Interviewer: The target is the bacterial small ribosomal subunit protein uS9: MAVSAANDFLGTGRRKSSVARVRLRPGSGNIVVNKKSLEEYFVRQQDRSAVTAPLEQAGKQAEIDVVIRVHGGGTTGQSGACRLGIARALAKFDPELEAGLREAHLMTRDGRMKERKKPGLRGARKSTQFSKR

The starting binder is a nanobody: EVQLVESGGGLVQPGGSLTLSCAASGFDMKYYAMAWYRQAPGKKRELVAGINYNGYTRYMDSVKGRFTISRDNAKNSVYLQMNSLRAEDTAVYYCATRIVDGDDFAPVWGQGTLVTVSS

In silico complex, binder last:
């Protein structure tokens, strides 16, 4: 018998032409994407890491099962869409997770707020750094 | 078909150790989270330990530091090393997972192996 969807928490993520519809629920850390396991669907580690990042940020990677339907775009767009959809669903699952997800830049559509290396602690000067937060 | 078969249960004195094994067949375990549950008489079944496909683990509070879950994907098996056993650990232990079934997951349970901790 399939696991009931009655208490799933939903999130939609988009990146370029990719759209991911995410359902998540308490579980043991399984992820299905388009009727395949995570490793079967996303064969590149970069894409798998993008998908798992919000779960890892929240500390929920062994506690939550995730079901994803994704379409459009290439695999990088799709894995990015999944990442955003999972982050949004996690914020609905537990609103206390939202602040950490936002600080890790996992709740924005594009990556302009991505974590950056801070060259000011290395090299001679901070001349290449324009924004400070 | 799809099966989980537990082994390694038995009678042990308090403070003793046991290793439970779970052999999976009918699916490739490397793609799935695996877990051990237990059920004592008159109690609800409860999660003891879980390990996801990437090797991240979690444990119920009362077994942390005493129990270790591990997986050997080449042998399609998962293990539970149980140390410093207590009477409260007496239960039937079940290996479990959820595998892809269409757009969702279907649960798979073993038949269980009895662990009795008794002085």
């Amino acid at each position: 018998m399939a696991v009931s969807a009655a208490n799933d928490f939903l999130g939609t993520g988009r990146r370029k032409s990719s759209v991911a519809r995410v359902r998540l629920r308490p579980g043991s850390g399984n992820i299905v994407v388009n009727k395949k396991s995570l490793e079967e669907y996303f064969v590149r580690q970069q894409d798998r890491s993008a998908v798992t990042a919000p779960l890892e940020q929240a500390g929920k990677q062994a506690e939550i099962d995730v079901v994803i339907r994704v379409h459009g775009g290439g695999t990088t767009g799709q894995s990015g869409a999944c990442r955003l959809g999972i982050a949004r669903a996690l914020a609905k699952f537990d609103p206390e997770l939202e602040a950490g997800l936002r600080e890790a830049h996992l709740m924005t559509r594009d990556g302009r707020m991505k974590e950056r290396k801070k060259p000011g602690l290395r090299g001679a000067r901070k001349s290449t750094q324009f924004s400070k937060r | 078909e799809v099966q989980l078969v537990e082994s390694g249960g038995g009678l042990v004195q308090p403070g003793g150790s046991l290793t439970l094994s779970c052999a999976a067949s009918g699916f490739d375990m490397k793609y799935y989270a695996m877990a051990w549950y237990r059920q004592a008489p008159g109690k609800k079944r409860e999660l003891v330990a879980g390990i996801n496909y990437n090797g991240y683990t979690r444990y119920m509070d009362s077994v942390k530091g005493r129990f270790t879950i591990s997986r050997d994907n080449a042998k399609n098996s998962v293990y539970l090393q149980m140390n410093s056993l207590r009477a409260e650990d007496t239960a039937v232990y079940y290996c479990a997972t959820r595998i892809v079934d269409g757009d969702d997951f279907a649960p798979v349970w073993g038949q269980g192996t009895l662990v009795t901790v008794s002085s």

Where do they meet?

Designer: The nanobody covers target strands and loops from Arg23 to Ser37 and Gln61 to Arg69, plus nearby helical residues such as Leu38. Numbering is sequential along each chain. All structures and binding effects here are computed estimates, untested by experiment.

Interviewer: Binder Tyr56, in CDR2, rests against target Gln61. Might the p.Tyr56Asp candidate be expected to bind more poorly?

Designer: Yes, poorer binding is expected. No reliable pose emerges, but aspartate probably cannot cover Gln61 as the ring does. The starting design remains our template, the best so far.

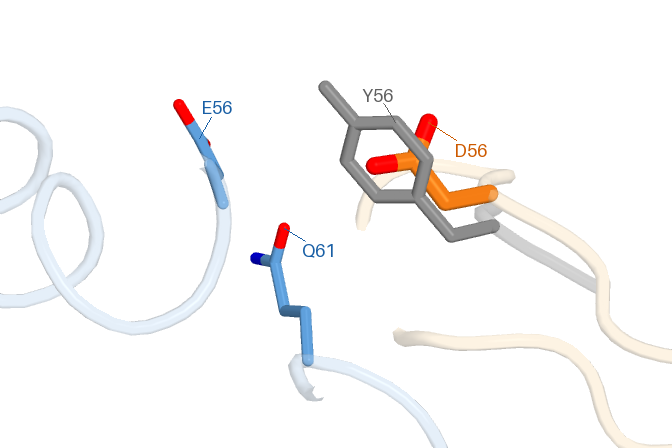
The p.Tyr56Asp site, with the old side chain gray, the new one orange, and target Glu56 and Gln61 blue. Dashes in these pictures mark polar contacts in a single prediction; some don't hold up in repeat predictions, and the text doesn't count them.

Interviewer: Binder Tyr53, also in CDR2, contacts target Ile31 and Leu38. So if I introduce p.Tyr53Trp, does binding go down?

Designer: Yes, predicted binding drops. The new contacts are uncertain, though tryptophan may be too bulky for this hydrophobic patch.

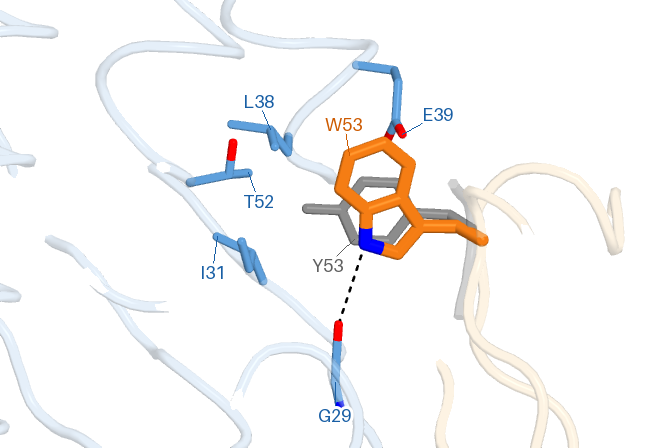
Substitution p.Tyr53Trp with target Ile31, Leu38 and Thr52.

Interviewer: In CDR3, Phe105 lies against target Asn30, Ile31, Val32, Asp65 and Val67. Is this binder improved by p.Phe105Tyr?

Designer: It appears not; modelled binding worsens. Without a dependable structure, I can only infer that the added hydroxyl is crowded or costly to bury.

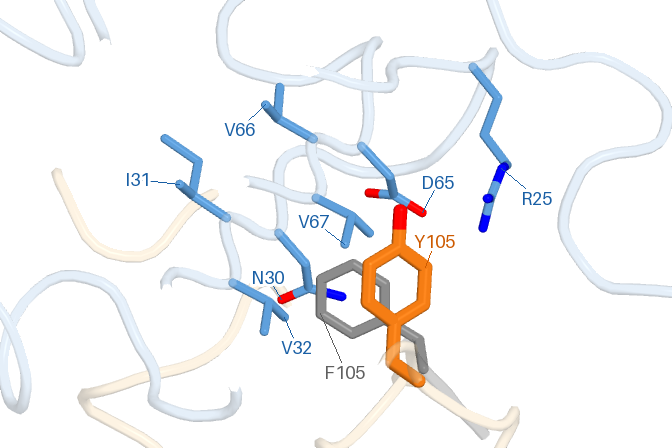
Substitution p.Phe105Tyr with target Asn30, Val32, Asp65 and Val67.

Interviewer: Tyr32 in CDR1 only grazes target Asn30. Should p.Tyr32Lys be avoided?

Designer: Yes, binding is predicted to drop. The candidate has no trustworthy placement, and so faint an original contact does not explain the loss.

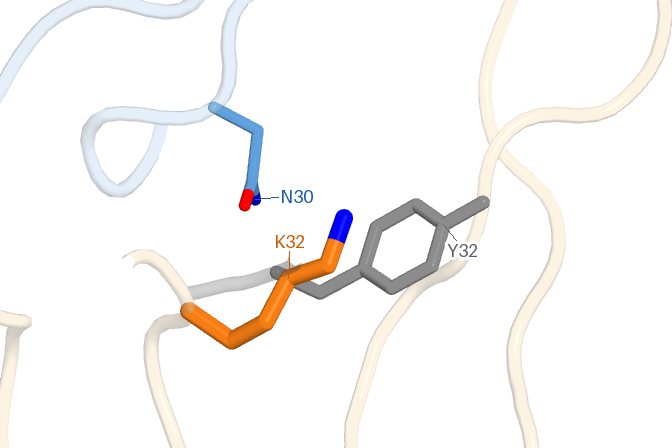
Substitution p.Tyr32Lys with target Asn30.

Interviewer: Asp104 in CDR3 forms salt bridges with target Arg23 and Arg25. Might p.Asp104Phe be expected to weaken binding?

Designer: Yes, weaker binding is expected. Where the ring would sit is unclear, but it has no charge to pair with those arginines, which likely accounts for the decline.

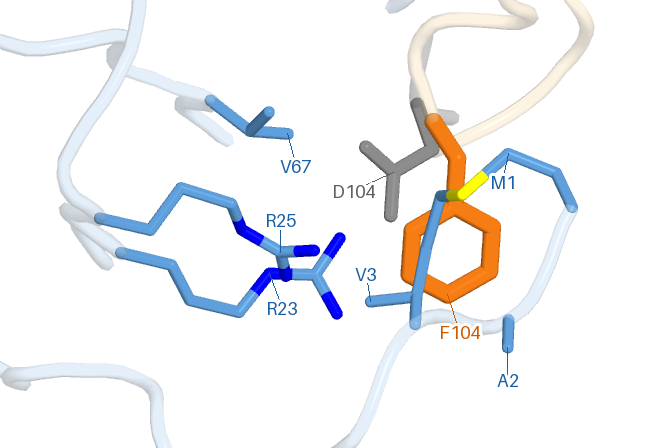
Substitution p.Asp104Phe with target Arg23, Arg25 and Val67.

Interviewer: Arg58 in CDR2 hydrogen-bonds to the target backbone at Gly27 and Ala62, leans on Ala62 and Glu63, and makes a salt bridge with Glu63. If I introduce p.Arg58Ile, does binding go down?

Designer: Yes, it drops in the prediction, and the geometry is unresolved. An isoleucine side chain offers neither charge nor hydrogen bonds, so that polar network is presumably lost.

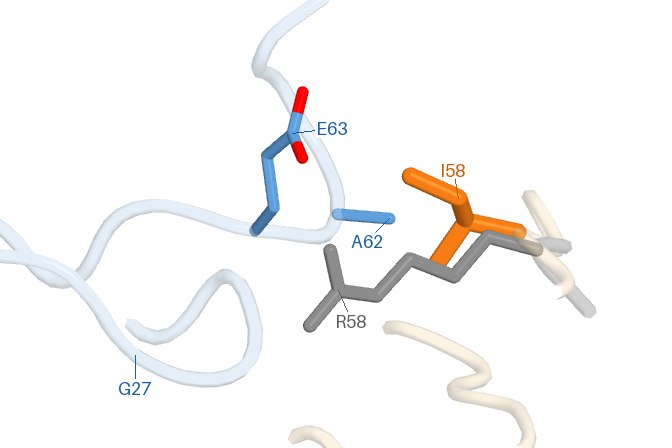
Substitution p.Arg58Ile with target Gly27, Ala62 and Glu63.

Interviewer: Back to binder Phe105, on the target surface around Val32 and Val67. Does p.Phe105Trp improve the binder?

Designer: It appears not; computed binding worsens, with no convincing arrangement of the complex. Both tyrosine and tryptophan add bulk, which suggests that space here is limited.

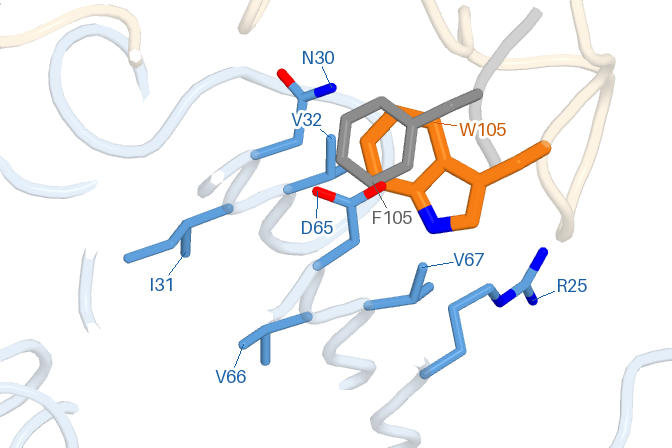
Substitution p.Phe105Trp with target Asn30, Val32, Asp65 and Val67.

Interviewer: Val100 in CDR3 touches target Val32 and Lys35. Should p.Val100Glu be avoided?

Designer: Yes, expected binding falls. Glutamate's contacts cannot be assigned. Despite the nearby lysine, this spot seems to prefer nonpolar packing to a charged group.

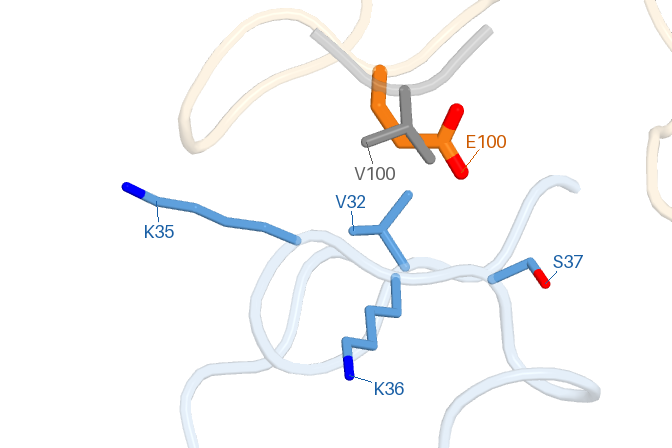
Substitution p.Val100Glu with target Val32, Lys35, Lys36 and Ser37.

Interviewer: Ala106 in CDR3 just brushes target Met1. Might the p.Ala106Val candidate bind more poorly?

Designer: Yes, poorer binding is expected. Its pose is uncertain, and the contacts offer no clear reason. The template is still the starting design.

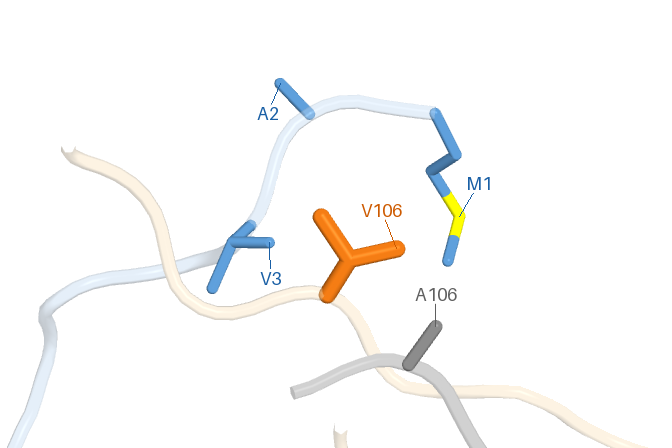
Substitution p.Ala106Val with target Met1, Ala2 and Val3.

Interviewer: Then binder Val100 still meets target Val32 and Lys35. So if I introduce p.Val100Ile, does binding go down?

Designer: No, it is predicted to go up. Isoleucine keeps target Val32 and touches Lys36 and Ser37 in place of Lys35. Its extra carbon probably extends the packing along that loop without adding charge. This candidate becomes the template.

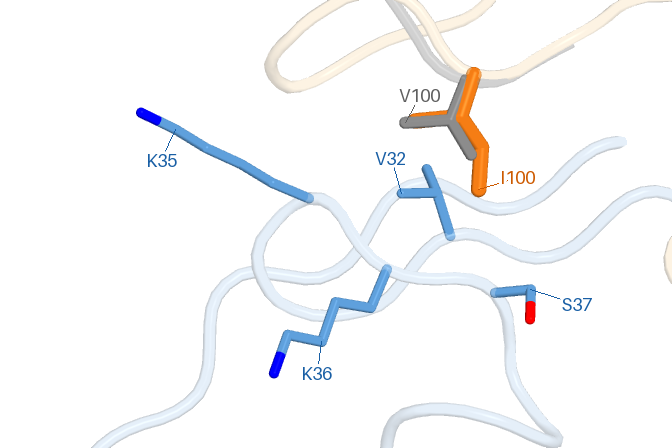
Substitution p.Val100Ile with target Val32, Lys35, Lys36 and Ser37.

Interviewer: In this template, binder Tyr56 still rests on target Gln61. Is this binder improved by p.Tyr56Asp?

Designer: It appears not; predicted binding is far worse, again without a reliable pose. A loss in both backgrounds supports the idea that the ring's packing matters.

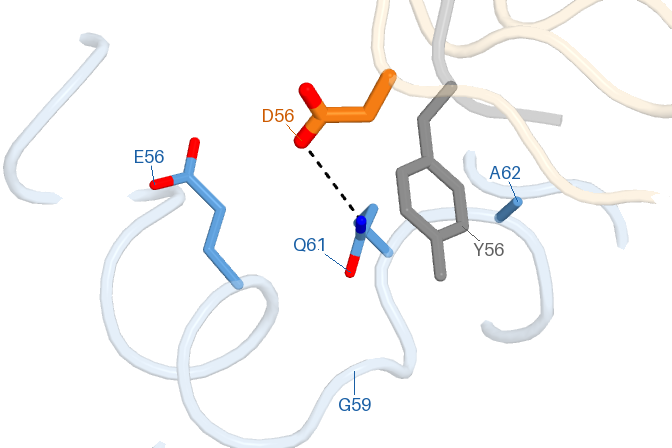
Substitution p.Tyr56Asp with target Glu56, Gly59, Gln61 and Ala62.

Interviewer: Binder Ile100 lies against target Val32, Lys36 and Ser37. Should p.Ile100Asp be avoided?

Designer: Yes, modelled binding drops sharply. I cannot place the aspartate with confidence, but like glutamate, it likely sacrifices hydrophobic contact and is costly to pull out of water.

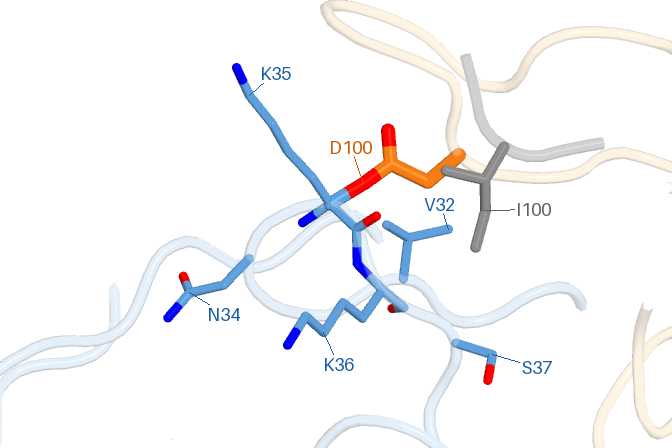
Substitution p.Ile100Asp with target Val32, Lys35, Lys36 and Ser37.

Interviewer: Thr97 in CDR3 makes only glancing contact with target Asn30. Might p.Thr97His be expected to weaken binding?

Designer: Yes, much poorer binding is expected, and no credible pose emerges. That marginal contact does not explain it; perhaps the larger side chain disturbs the shape of CDR3.

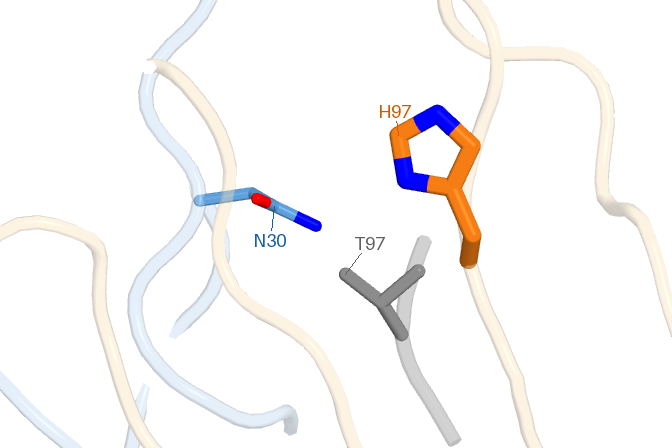
Substitution p.Thr97His with target Asn30.

Interviewer: Binder Tyr53 still sits on target Ile31 and Leu38. If I introduce p.Tyr53Phe, does binding go down?

Designer: No, predicted binding rises greatly. Phenylalanine keeps both contacts and adds target Thr52. This largely nonpolar patch seems to suit a ring with neither tyrosine's hydroxyl nor tryptophan's bulk. The substitution joins Ile100 in the template.

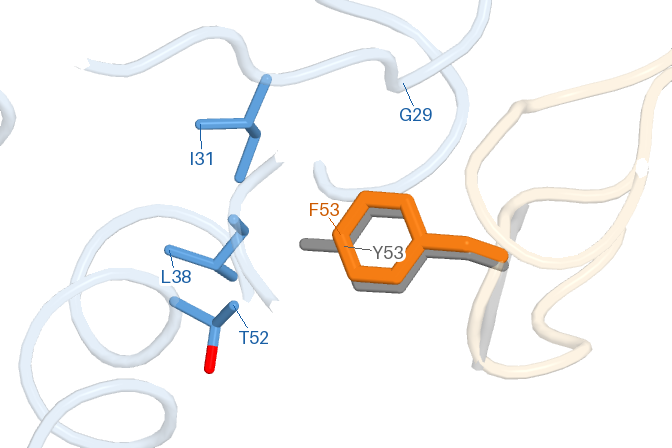
Substitution p.Tyr53Phe with target Ile31, Leu38 and Thr52.

Interviewer: Binder Phe105 now contacts target Asn30, Ile31, Val32 and Val67. Is this binder improved by p.Phe105Leu?

Designer: It appears so; computed binding improves, and the substitution is kept. Leucine retains target Asn30, Val32 and Val67, and trades Ile31 for Asp65. Elsewhere, binder Arg98 gains a hydrogen bond to the backbone of target Pro26, binder Ile100 reaches target Lys35, and binder Asp103 regains a backbone hydrogen bond to target Arg23. Since both larger rings fare worse, a smaller side chain may let CDR3 settle closer.

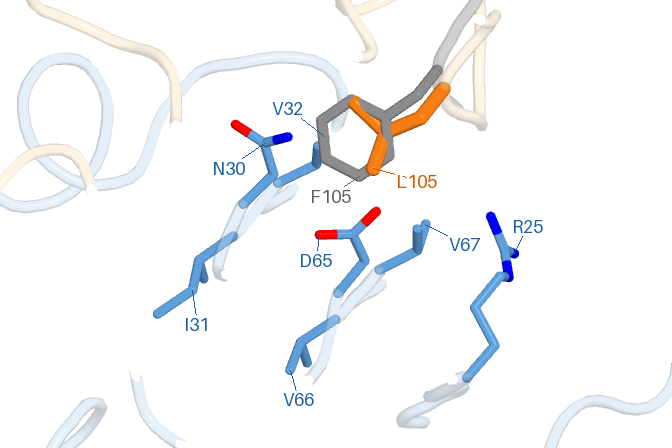
Substitution p.Phe105Leu with target Asn30, Val32, Asp65 and Val67.

Interviewer: Which candidate ranks best overall?

Designer: The one combining p.Tyr53Phe, p.Val100Ile and p.Phe105Leu. Its interface is modelled with confidence, and it is predicted to bind far better than the starting design.

Its sequence is: EVQLVESGGGLVQPGGSLTLSCAASGFDMKYYAMAWYRQAPGKKRELVAGINFNGYTRYMDSVKGRFTISRDNAKNSVYLQMNSLRAEDTAVYYCATRIIDGDDLAPVWGQGTLVTVSS

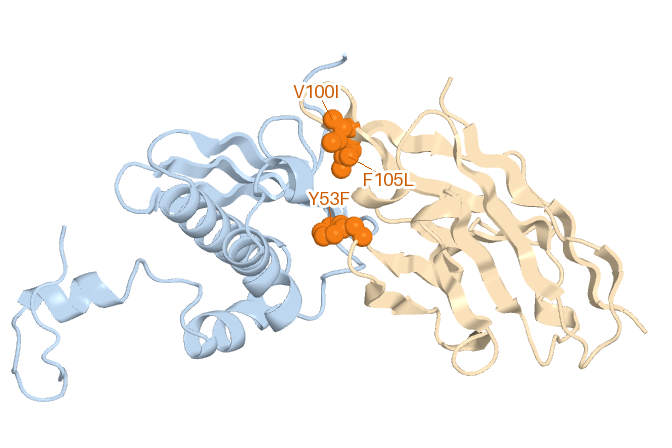
The whole final complex, with the target pale blue, the binder pale orange, and the side chains that differ from the start as orange spheres.

Interviewer: What does this target want from a binder?

Designer: The predictions favor hydrophobic side chains of well-matched size: phenylalanine at binder position 53 against target Ile31 and Leu38, isoleucine at 100 against target Val32 and Lys35 through Ser37, and leucine at 105 against target Val32 and Val67.

They also favor keeping binder Asp104 paired with target Arg23 and Arg25, binder Arg58 bonded to the target backbone, and binder Tyr56 on target Gln61. The final model has further salt bridges, from binder Arg98 to target Asp65 and from binder Asp103 to target Lys35 and Arg69, plus contacts from binder Tyr31, Ala33 and Asn52, though no candidate tests those positions.

They argue against larger rings at binder positions 53 and 105, acidic residues at 56 and 100, and hydrophobic replacements for the charges at 58 and 104. Even binder Tyr32, Thr97 and Ala106, which scarcely meet the target, deserve caution, since the one substitution tried at each lowers predicted binding.